# Designing a minibinder against a SixA phosphatase family protein

The target was a SixA phosphatase family protein from Microbacterium.

Target sequence: MIRLTIARHAKSDWSDGALSDHDRPLNRRGERDAPLMAARLTEADVHPAVLLSSTAVRALTTARVFGDALGLPVDARQDLYGASADELLSAATSSGADDVMIVAHDPGMTDLAGRLSRGRIDRMPTCAIATFAWETDDWTLVDAIEPASWDHLTPR

Starting binder sequence: RKLLGVNWDEVTPQAKEMISDFLFAVPKVAEQIGRTPEEVERGFAEFVQRAMADKANREKTFGEFDSAWMLLEEEDTEEARNLILEFLGLN

Backbone model:
């Protein structure tokens, strides 16, 4: 069985004009939402073997909160910064694991969640989590078949 | 993207996220500020075009919009509604 958990990073702060987009930290809403959603992960049956994240500070900060809750190190990947839905799925398929979690960005996250849920998820707000499971061991099939189960958790 | 009339490759990832989030929220924002979704979408497209035309300030301008929109979401007050109307050129 293949499992994919995707999460959009928590809300970032735009106020420091000296910081690049990549380096913007979480804002106060994001700092509140990340541990809230981490608690929701521990309450759900989510046990990924690997946790991937964009290198962007907002994604990596969110992923570290999730990693602490899950007991997993974060594998920071620059190719996940601003990644498209196809790039997100490619990262999962090339990870070497059959149960993968990724923390990254919109619009790729909403696009991928919408695709894998067959249109049932219409939005991934910041810090939202979507989990999918397929009755297959073949990553190349997940985009073509309906998941056996899925769940969508949002902070509000 | 093409409807906004801007070079999408020049838009930063966080600005792309804010733009995508707002476009999804247009029906709700329209209800909150007493306008049609079409008016809000058009006003937002013009706002993005104006922001992108000012390379030196575009990221600051997007951040200011995002802050006003967060205020509207959290405290749907007349002041917050008026800030959004002003940004969208609908006042």
């Amino acid at each position: 069985m293949i499992r994919l958990t995707i999460a959009r990073h928590a809300k970032s702060d735009w106020s420091d004009g000296a910081l690049s987009d990549h380096d913007r930290p979480l804002n106060r809403r994001g700092e509140r939402d990340a541990p809230l959603m981490a608690a929701r992960l521990t309450e759900a049956d989510v046990h990924p073997a690997v946790l991937l994240s964009s290198t962007a500070v907002r994604a990596l900060t969110t992923a570290r909160v999730f990693g602490d809750a899950l007991g997993l190190p974060v594998d920071a990947r620059q190719d996940l910064y601003g990644a498209s839905a196809d790039e997100l799925l490619s990262a999962a398929t090339s990870s070497g694991a059959d149960d993968v979690m990724i923390v990254a960005h919109d619009p790729g996250m909403t696009d991928l969640a919408g695709r894998l849920s067959r249109g049932r998820i219409d939005r991934m707000p910041t810090c939202a989590i979507a989990t999918f499971a397929w009755e297959t061991d073949d990553w190349t099939l997940v985009d073509a078949i309906e998941p056996a189960s899925w769940d969508h958790l949002t902070p509000r | 993207r093409k409807l906004l009339g801007v070079n999408w490759d020049e838009v930063t990832p966080q600005a792309k996220e804010m733009i995508s989030d707002f476009l999804f929220a247009v029906p709700k924002v329209a209800e909150q500020i007493g306008r049609t979704p079409e008016e809000v979408e058009r006003g937002f497209a013009e706002f993005v075009q104006r922001a992108m035309a000012d390379k030196a300030n575009r990221e600051k301008t997007f951040g200011e919009f995002d802050s006003a929109w967060m205020l509207l979401e959290e405290e749907d007050t007349e002041e917050a509604r008026n800030l959004i109307l002003e940004f969208l050129g609908l006042n």

Every structure and outcome here was computed, and none was measured.

## 1. P13V + E59M + M70E

In the starting binder, Pro13 on helix 1 lay against the target's Asp21 and Tyr81. On helix 3, Glu59 paired with target Arg24 but sat near target Asp21, while Met70 rested on target Lys11 and Arg29.

Predicted affinity rose, and this variant became the running best. Val13 packed against the target's Tyr81, Gly82 and His105 and made a backbone hydrogen bond to its Asp21. Met59 settled on target Trp14, while Glu70 formed a salt bridge with target Lys11 and a hydrogen bond with target Asn27. Valine offers a backbone NH that proline lacks, and glutamate suits a basic patch, but the contributions could not be separated here.

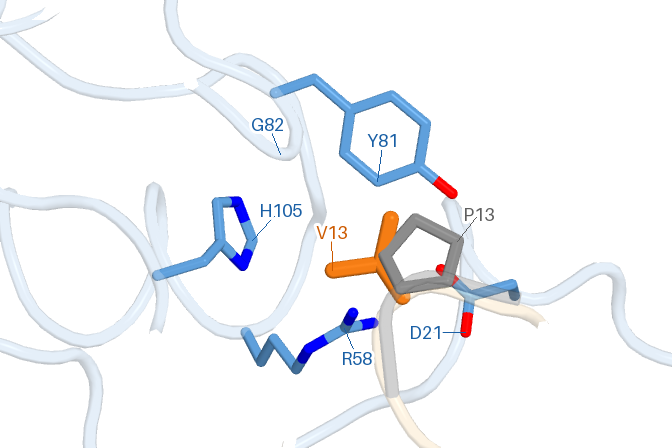
P13V, with the old side chain in gray, the new one in orange and target residues, including Asp21, Tyr81 and His105, in blue. The close-ups each come from a single predicted structure, whose polar contacts are dashed; the text counts only contacts that most of the models share.

## 2. V13I + A15F + E73G

Val13 occupied the site by target Tyr81, Ala15 only grazed target Trp14 and Asp21, and Glu73 paired with target Arg29.

Predicted affinity fell sharply. Phe15 reached target Trp14, but Ile13 lost target His105 and the backbone hydrogen bond, and Gly73 made no lasting contact. The binder's Thr12 also left target Asp21, suggesting that added bulk had displaced the start of helix 1.

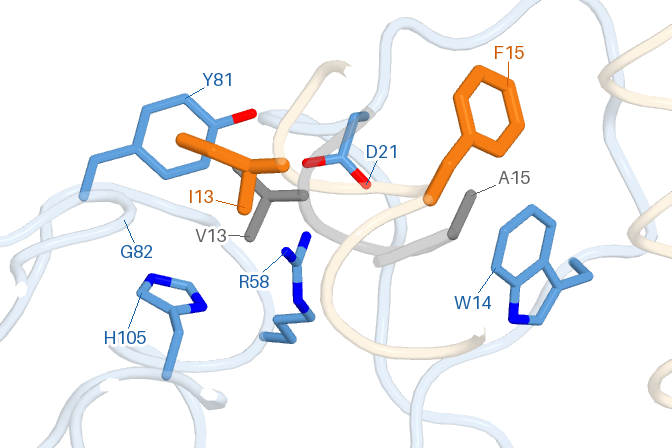
V13I and A15F near target Trp14, Asp21, Tyr81 and His105.

## 3. V13P + S20F + S67Q

Besides changing Val13, this variant replaced Ser20, which had a backbone hydrogen bond to target Arg123, and Ser67, which had no steady partner.

The combination was expected to reduce affinity. Pro13 touched only target Asp21, Phe20 merely brushed target Arg123, and Gln67 found no partner. Losing valine's packing and both backbone bonds plausibly contributed.

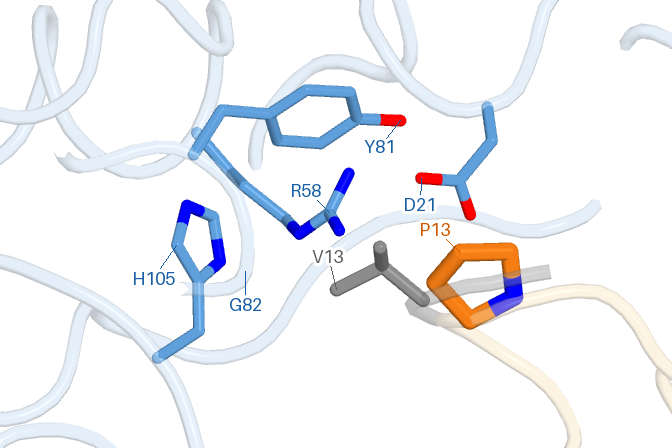
V13P beside target Asp21, Tyr81, Gly82 and His105.

## 4. A15G + E17R + E73R

Ala15 was peripheral, and Glu73 paired with target Arg29. Glu17 formed salt bridges with the target's Arg8 and Arg58, hydrogen-bonded to its His9 and Asp106 backbone, and packed against its His105.

The predicted loss was large, and the binder could not be placed reliably. Both new arginines would have faced target arginines, so repulsion was a likely cause, although glycine may also have loosened the helix.

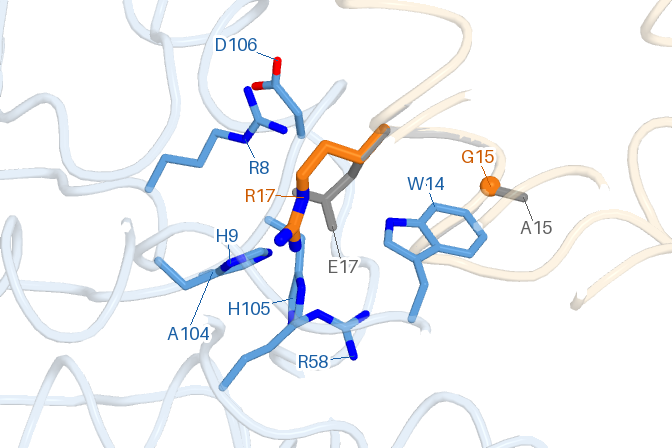
E17R and A15G, overlaid on the earlier design's pose, near target Arg8, His9, Trp14 and Arg58.

## 5. F24H + E70D + E74K

Phe24 lay on target Asp122 and Arg123. Glu70 contacted target Lys11, Asn27 and Arg29, and Glu74 paired with target Arg29 and Arg32.

Predicted affinity decreased. His24 kept only target Arg123, Asp70 held only target Arg29, and Lys74 had no stable contact. Lysine seemed ill suited to two arginines, though all three substitutions gave something up.

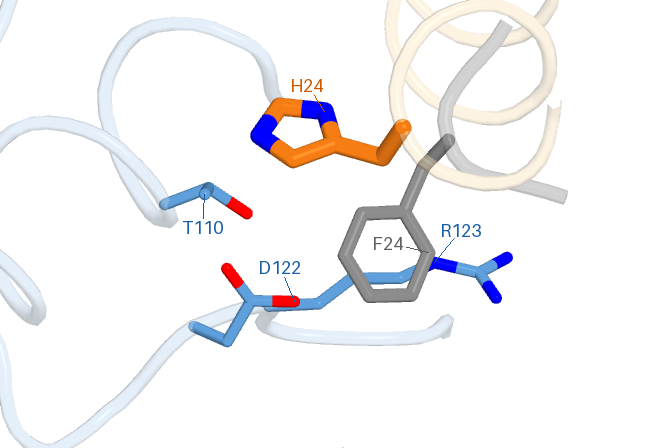
F24H beside target Thr110, Asp122 and Arg123.

## 6. E70D

This substitution alone shortened Glu70, which spanned the target's Lys11, Asn27 and Arg29.

Predicted affinity fell. Asp70 formed salt bridges with target Lys11 and Arg29 but missed target Asn27, and the binder's Glu74 lost its bridge to that arginine. With the charge unchanged, glutamate's reach probably made the difference.

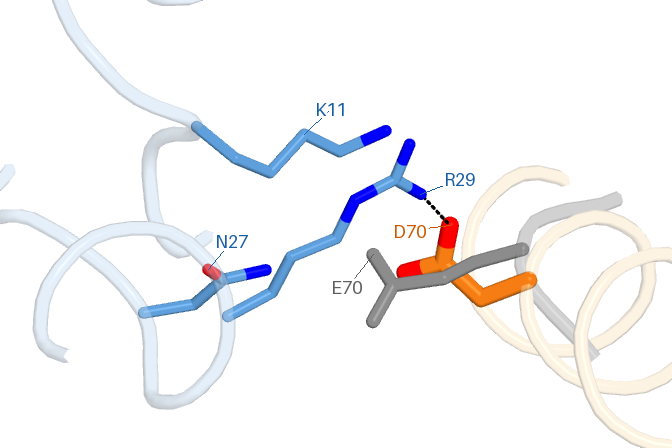
E70D among target Lys11, Asn27 and Arg29.

## 7. E17L

Leucine replaced Glu17, the partner of target Arg8, His9 and Arg58.

Predicted affinity dropped steeply. Leu17 touched only target Asp106, and the binder's Thr12 and Val13 lost contacts too. A hydrocarbon could not satisfy this polar, cationic pocket, which apparently anchored the neighboring residues as well.

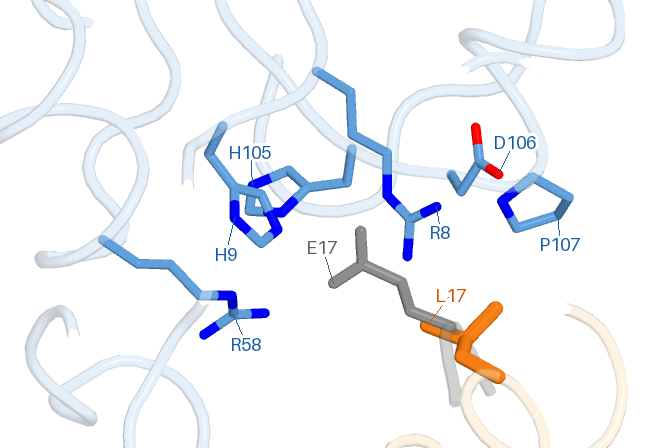
E17L facing target Arg8, His9, Arg58 and Asp106.

## 8. L3K

Leu3, in the binder's N-terminal loop, had no regular contact with the target.

Predicted affinity was essentially unchanged. Lys3 also stayed clear of the interface, which probably explained the tolerance, and losing the backbone bond from binder Ser20 to target Arg123 had no evident cost.

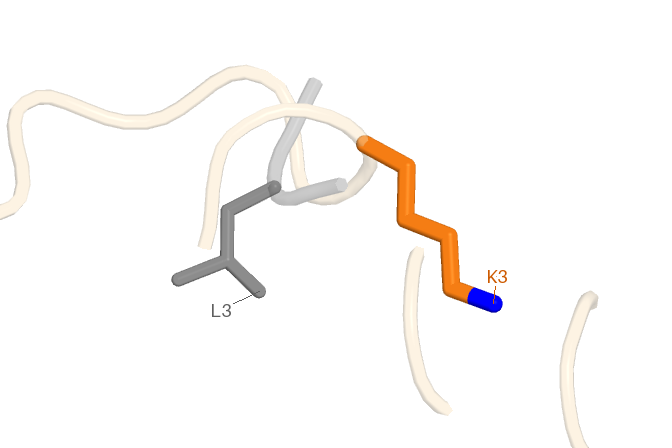
L3K, with the old binder overlaid on the new pose and no target residue near enough to draw.

## 9. R1Q

Arg1, at the tip of the same loop, had no persistent partner.

There was no appreciable predicted gain or loss. Gln1 found no partner either, so charge here appeared unimportant.

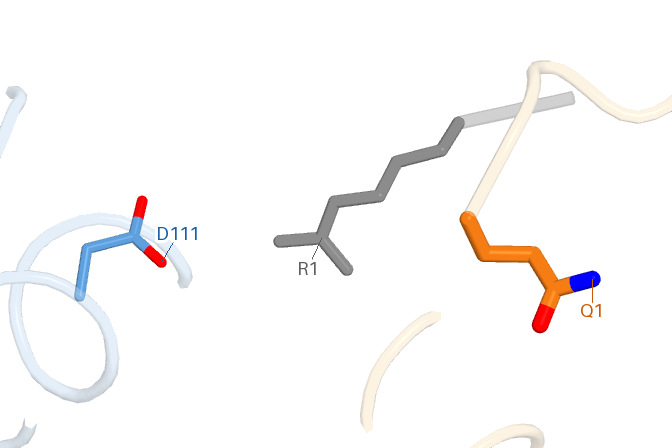
R1Q with target Asp111.

## 10. E17Q

This variant kept the shape of Glu17 but removed the charge that paired with target Arg8 and Arg58.

It was expected to reduce affinity, though less than leucine. Gln17 retained the hydrogen bonds to target His9 and the Asp106 backbone but lost both salt bridges. Hydrogen bonding thus seemed to supply part of glutamate's value, and charge a further part.

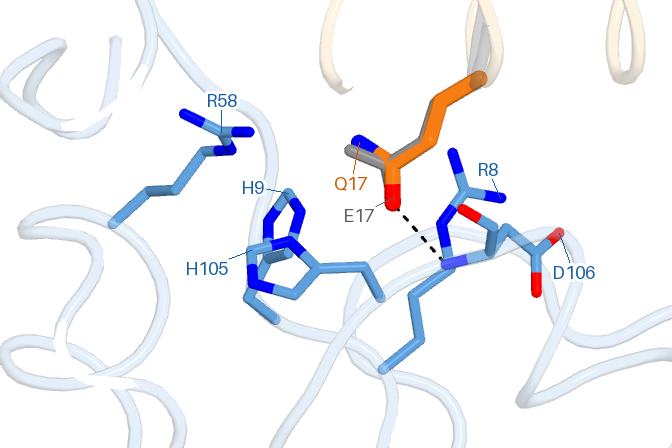
E17Q among target Arg8, His9, Arg58 and Asp106.

## 11. E73Q

Glu73 was one of the binder's acids around target Arg29, with which it formed a salt bridge.

Predicted affinity held steady. Gln73 hydrogen-bonded to the same arginine, although binder Glu70 lost its bridge to target Lys11. With other acids nearby, a neutral polar group was apparently enough.

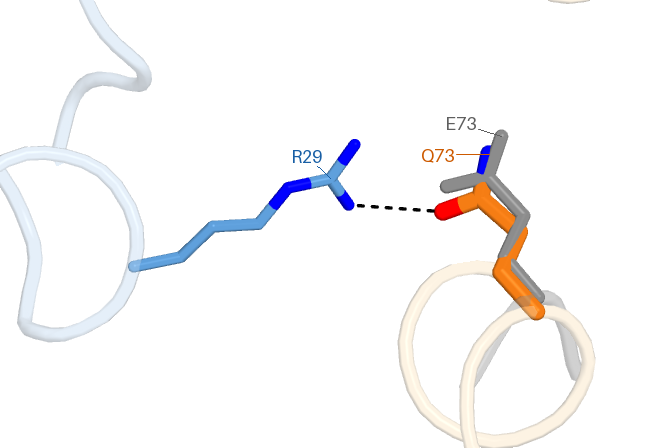
E73Q beside target Arg29.

## 12. E17K

Here the charge of Glu17, held between target Arg8 and Arg58, was reversed.

A large predicted loss followed. Lys17 sat near target Arg58 with none of glutamate's bonds, and binder Thr12 and Val13 again lost contacts. Repulsion probably compounded the loss of the anchor.

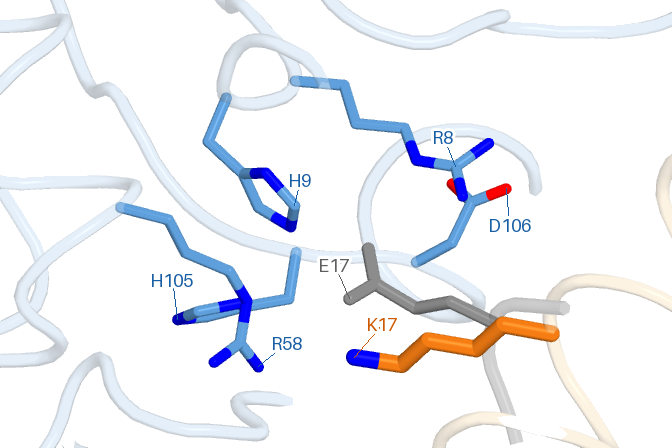
E17K facing target Arg8, His9 and Arg58.

## 13. Q14M + D66Q + E70D

Gln14 hydrogen-bonded to the target's Ser12, Arg24 and Asp13 backbone and packed on its Trp14. Asp66 bonded to target Lys11 and Trp14, and Glu70 spanned target Lys11, Asn27 and Arg29.

Predicted affinity stayed about level. Met14 packed against target Ser12, Trp14, Arg24 and Arg58, Gln66 rested on target Trp14, and Asp70 held target Lys11. Since E70D alone had been a predicted loss, the other substitutions may have compensated, perhaps through methionine's packing.

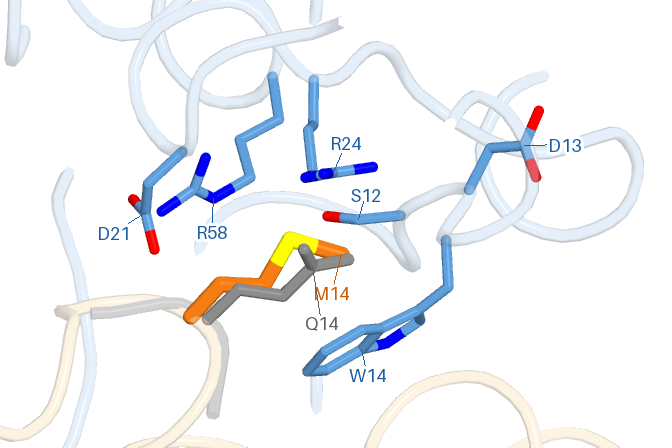
Q14M among target Ser12, Trp14, Arg24 and Arg58.

## 14. V13M + D21E + F62Y

Val13 packed by target Tyr81, and Phe62 on target Trp14. The binder's Asp21 paired with target Arg8 and Arg123, close to the like-charged target Asp106.

Predicted affinity decreased greatly. All three new side chains kept their main partners, but the backbone bond at position 13 vanished, as did the contacts of binder Thr12 and the bond from binder Gln14 to target Ser12. The resemblance to variant 2 hinted at crowding at position 13, without isolating it.

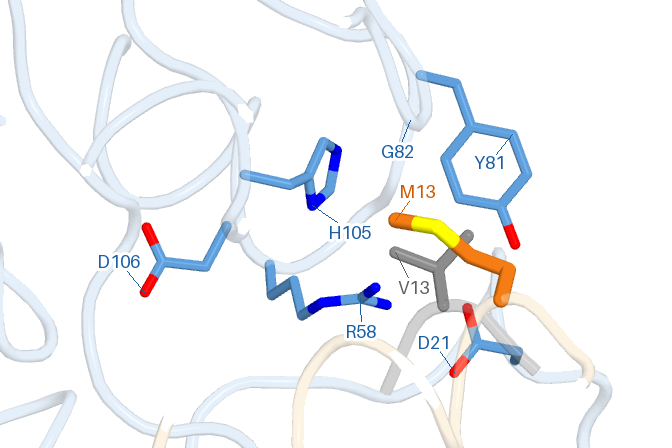
V13M beside target Asp21, Tyr81, Gly82 and His105.

## 15. Q14D + G63I + E70W

Gln14 bonded to target Ser12 and Arg24, Gly63 scarcely reached target Trp14, and Glu70 contacted target Lys11, Asn27 and Arg29.

The result was a large predicted loss, even though Asp14 gained salt bridges to target Arg24 and Arg58 and Ile63 packed on target Trp14. Trp70 only leaned on target Arg29, and binder Ser20, Phe24 and Asp66 each lost a contact. Bulk on helix 3 may have disturbed the fit, but the contacts did not single out a cause.

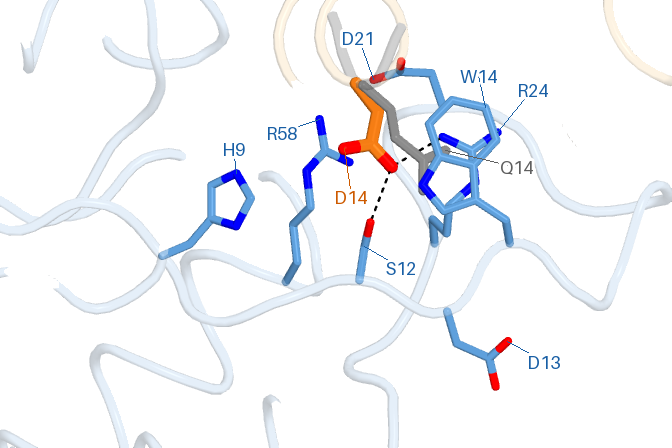
Q14D among target Ser12, Trp14, Arg24 and Arg58.

## 16. M59E

Met59, which packed on target Trp14, was returned to the starting glutamate.

Predicted affinity increased, making this the running best. Glu59 regained its salt bridge to target Arg24, apparently outweighing the nearness of target Asp21. Binder Gln14 gained a hydrogen bond to target Trp14 as Asp66 lost one, and Glu70 paired with target Arg29. The predicted gain in variant 1 therefore probably came from P13V, M70E or both.

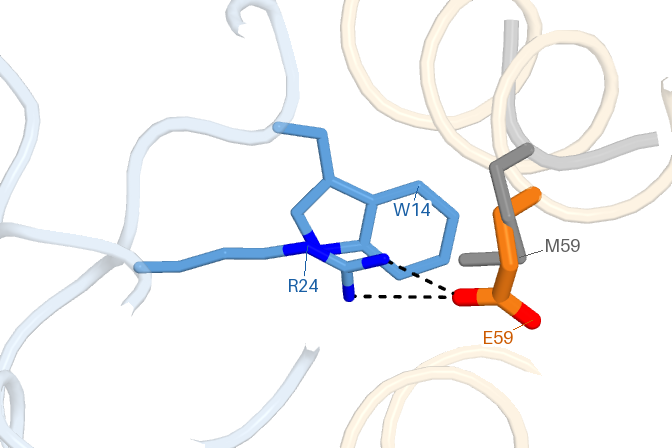
M59E near target Trp14 and Arg24.

## 17. M18L

Met18, on helix 1, packed against target Trp14.

Predicted affinity barely moved, and the running best stood. Leu18 covered the same ring, suggesting that either hydrophobic side chain would serve.

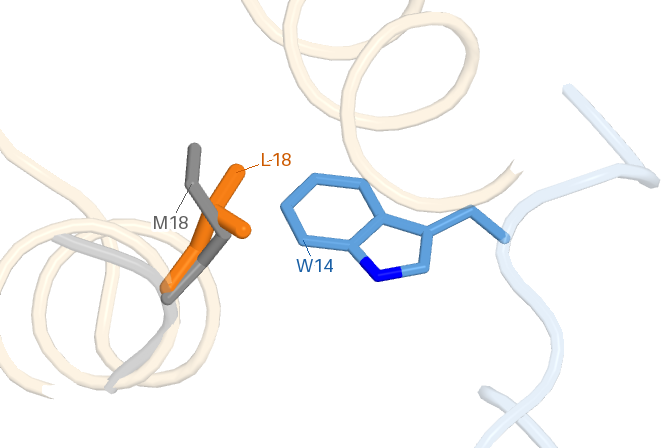
M18L against target Trp14.

## What this target wants from a binder

The best design overall was variant 16, which differed from the start by P13V + M70E and showed a large predicted gain, with a confidently modelled interface.

Final binder sequence: RKLLGVNWDEVTVQAKEMISDFLFAVPKVAEQIGRTPEEVERGFAEFVQRAMADKANREKTFGEFDSAWELLEEEDTEEARNLILEFLGLN

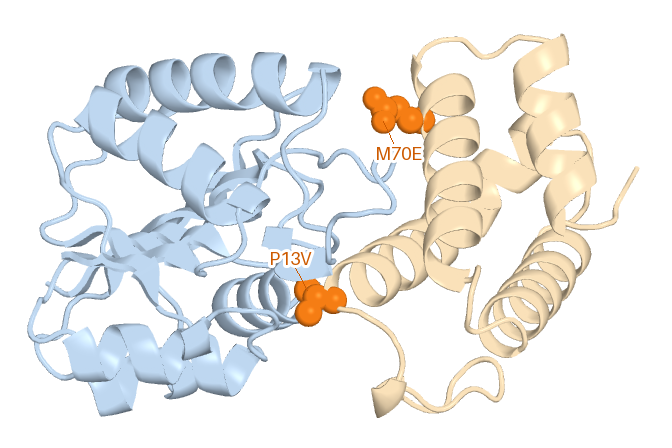
The final complex, with the target in pale blue, the binder in pale orange and the side chains that differ from the start as orange spheres.

The predictions favored acidic side chains of suitable reach against this arginine-rich surface. The clearest requirement was the binder's Glu17, pairing with target Arg8 and Arg58. Glutamate also outperformed methionine at position 59, facing target Arg24, and aspartate at position 70, by target Asn27 and Arg29. The binder's Asp21, Asp66 and Glu74 added salt bridges but were never tested alone, while position 73 accepted glutamine.

Around these charges, the favored design placed a compact valine at position 13 against target Tyr81 and His105, and Phe24 on target Asp122 and Arg123. The binder's Gln14, Phe62 and Met18 gathered around target Trp14, with leucine an acceptable alternative at 18. Positions 1 and 3 tolerated the changes tried.

The predictions argued against removing or reversing the charge at position 17 and against shortening Glu70. Less certainly, since these changes came in combinations, they disfavored basic residues at 73 and 74 and extra bulk at 13, 63 or 70.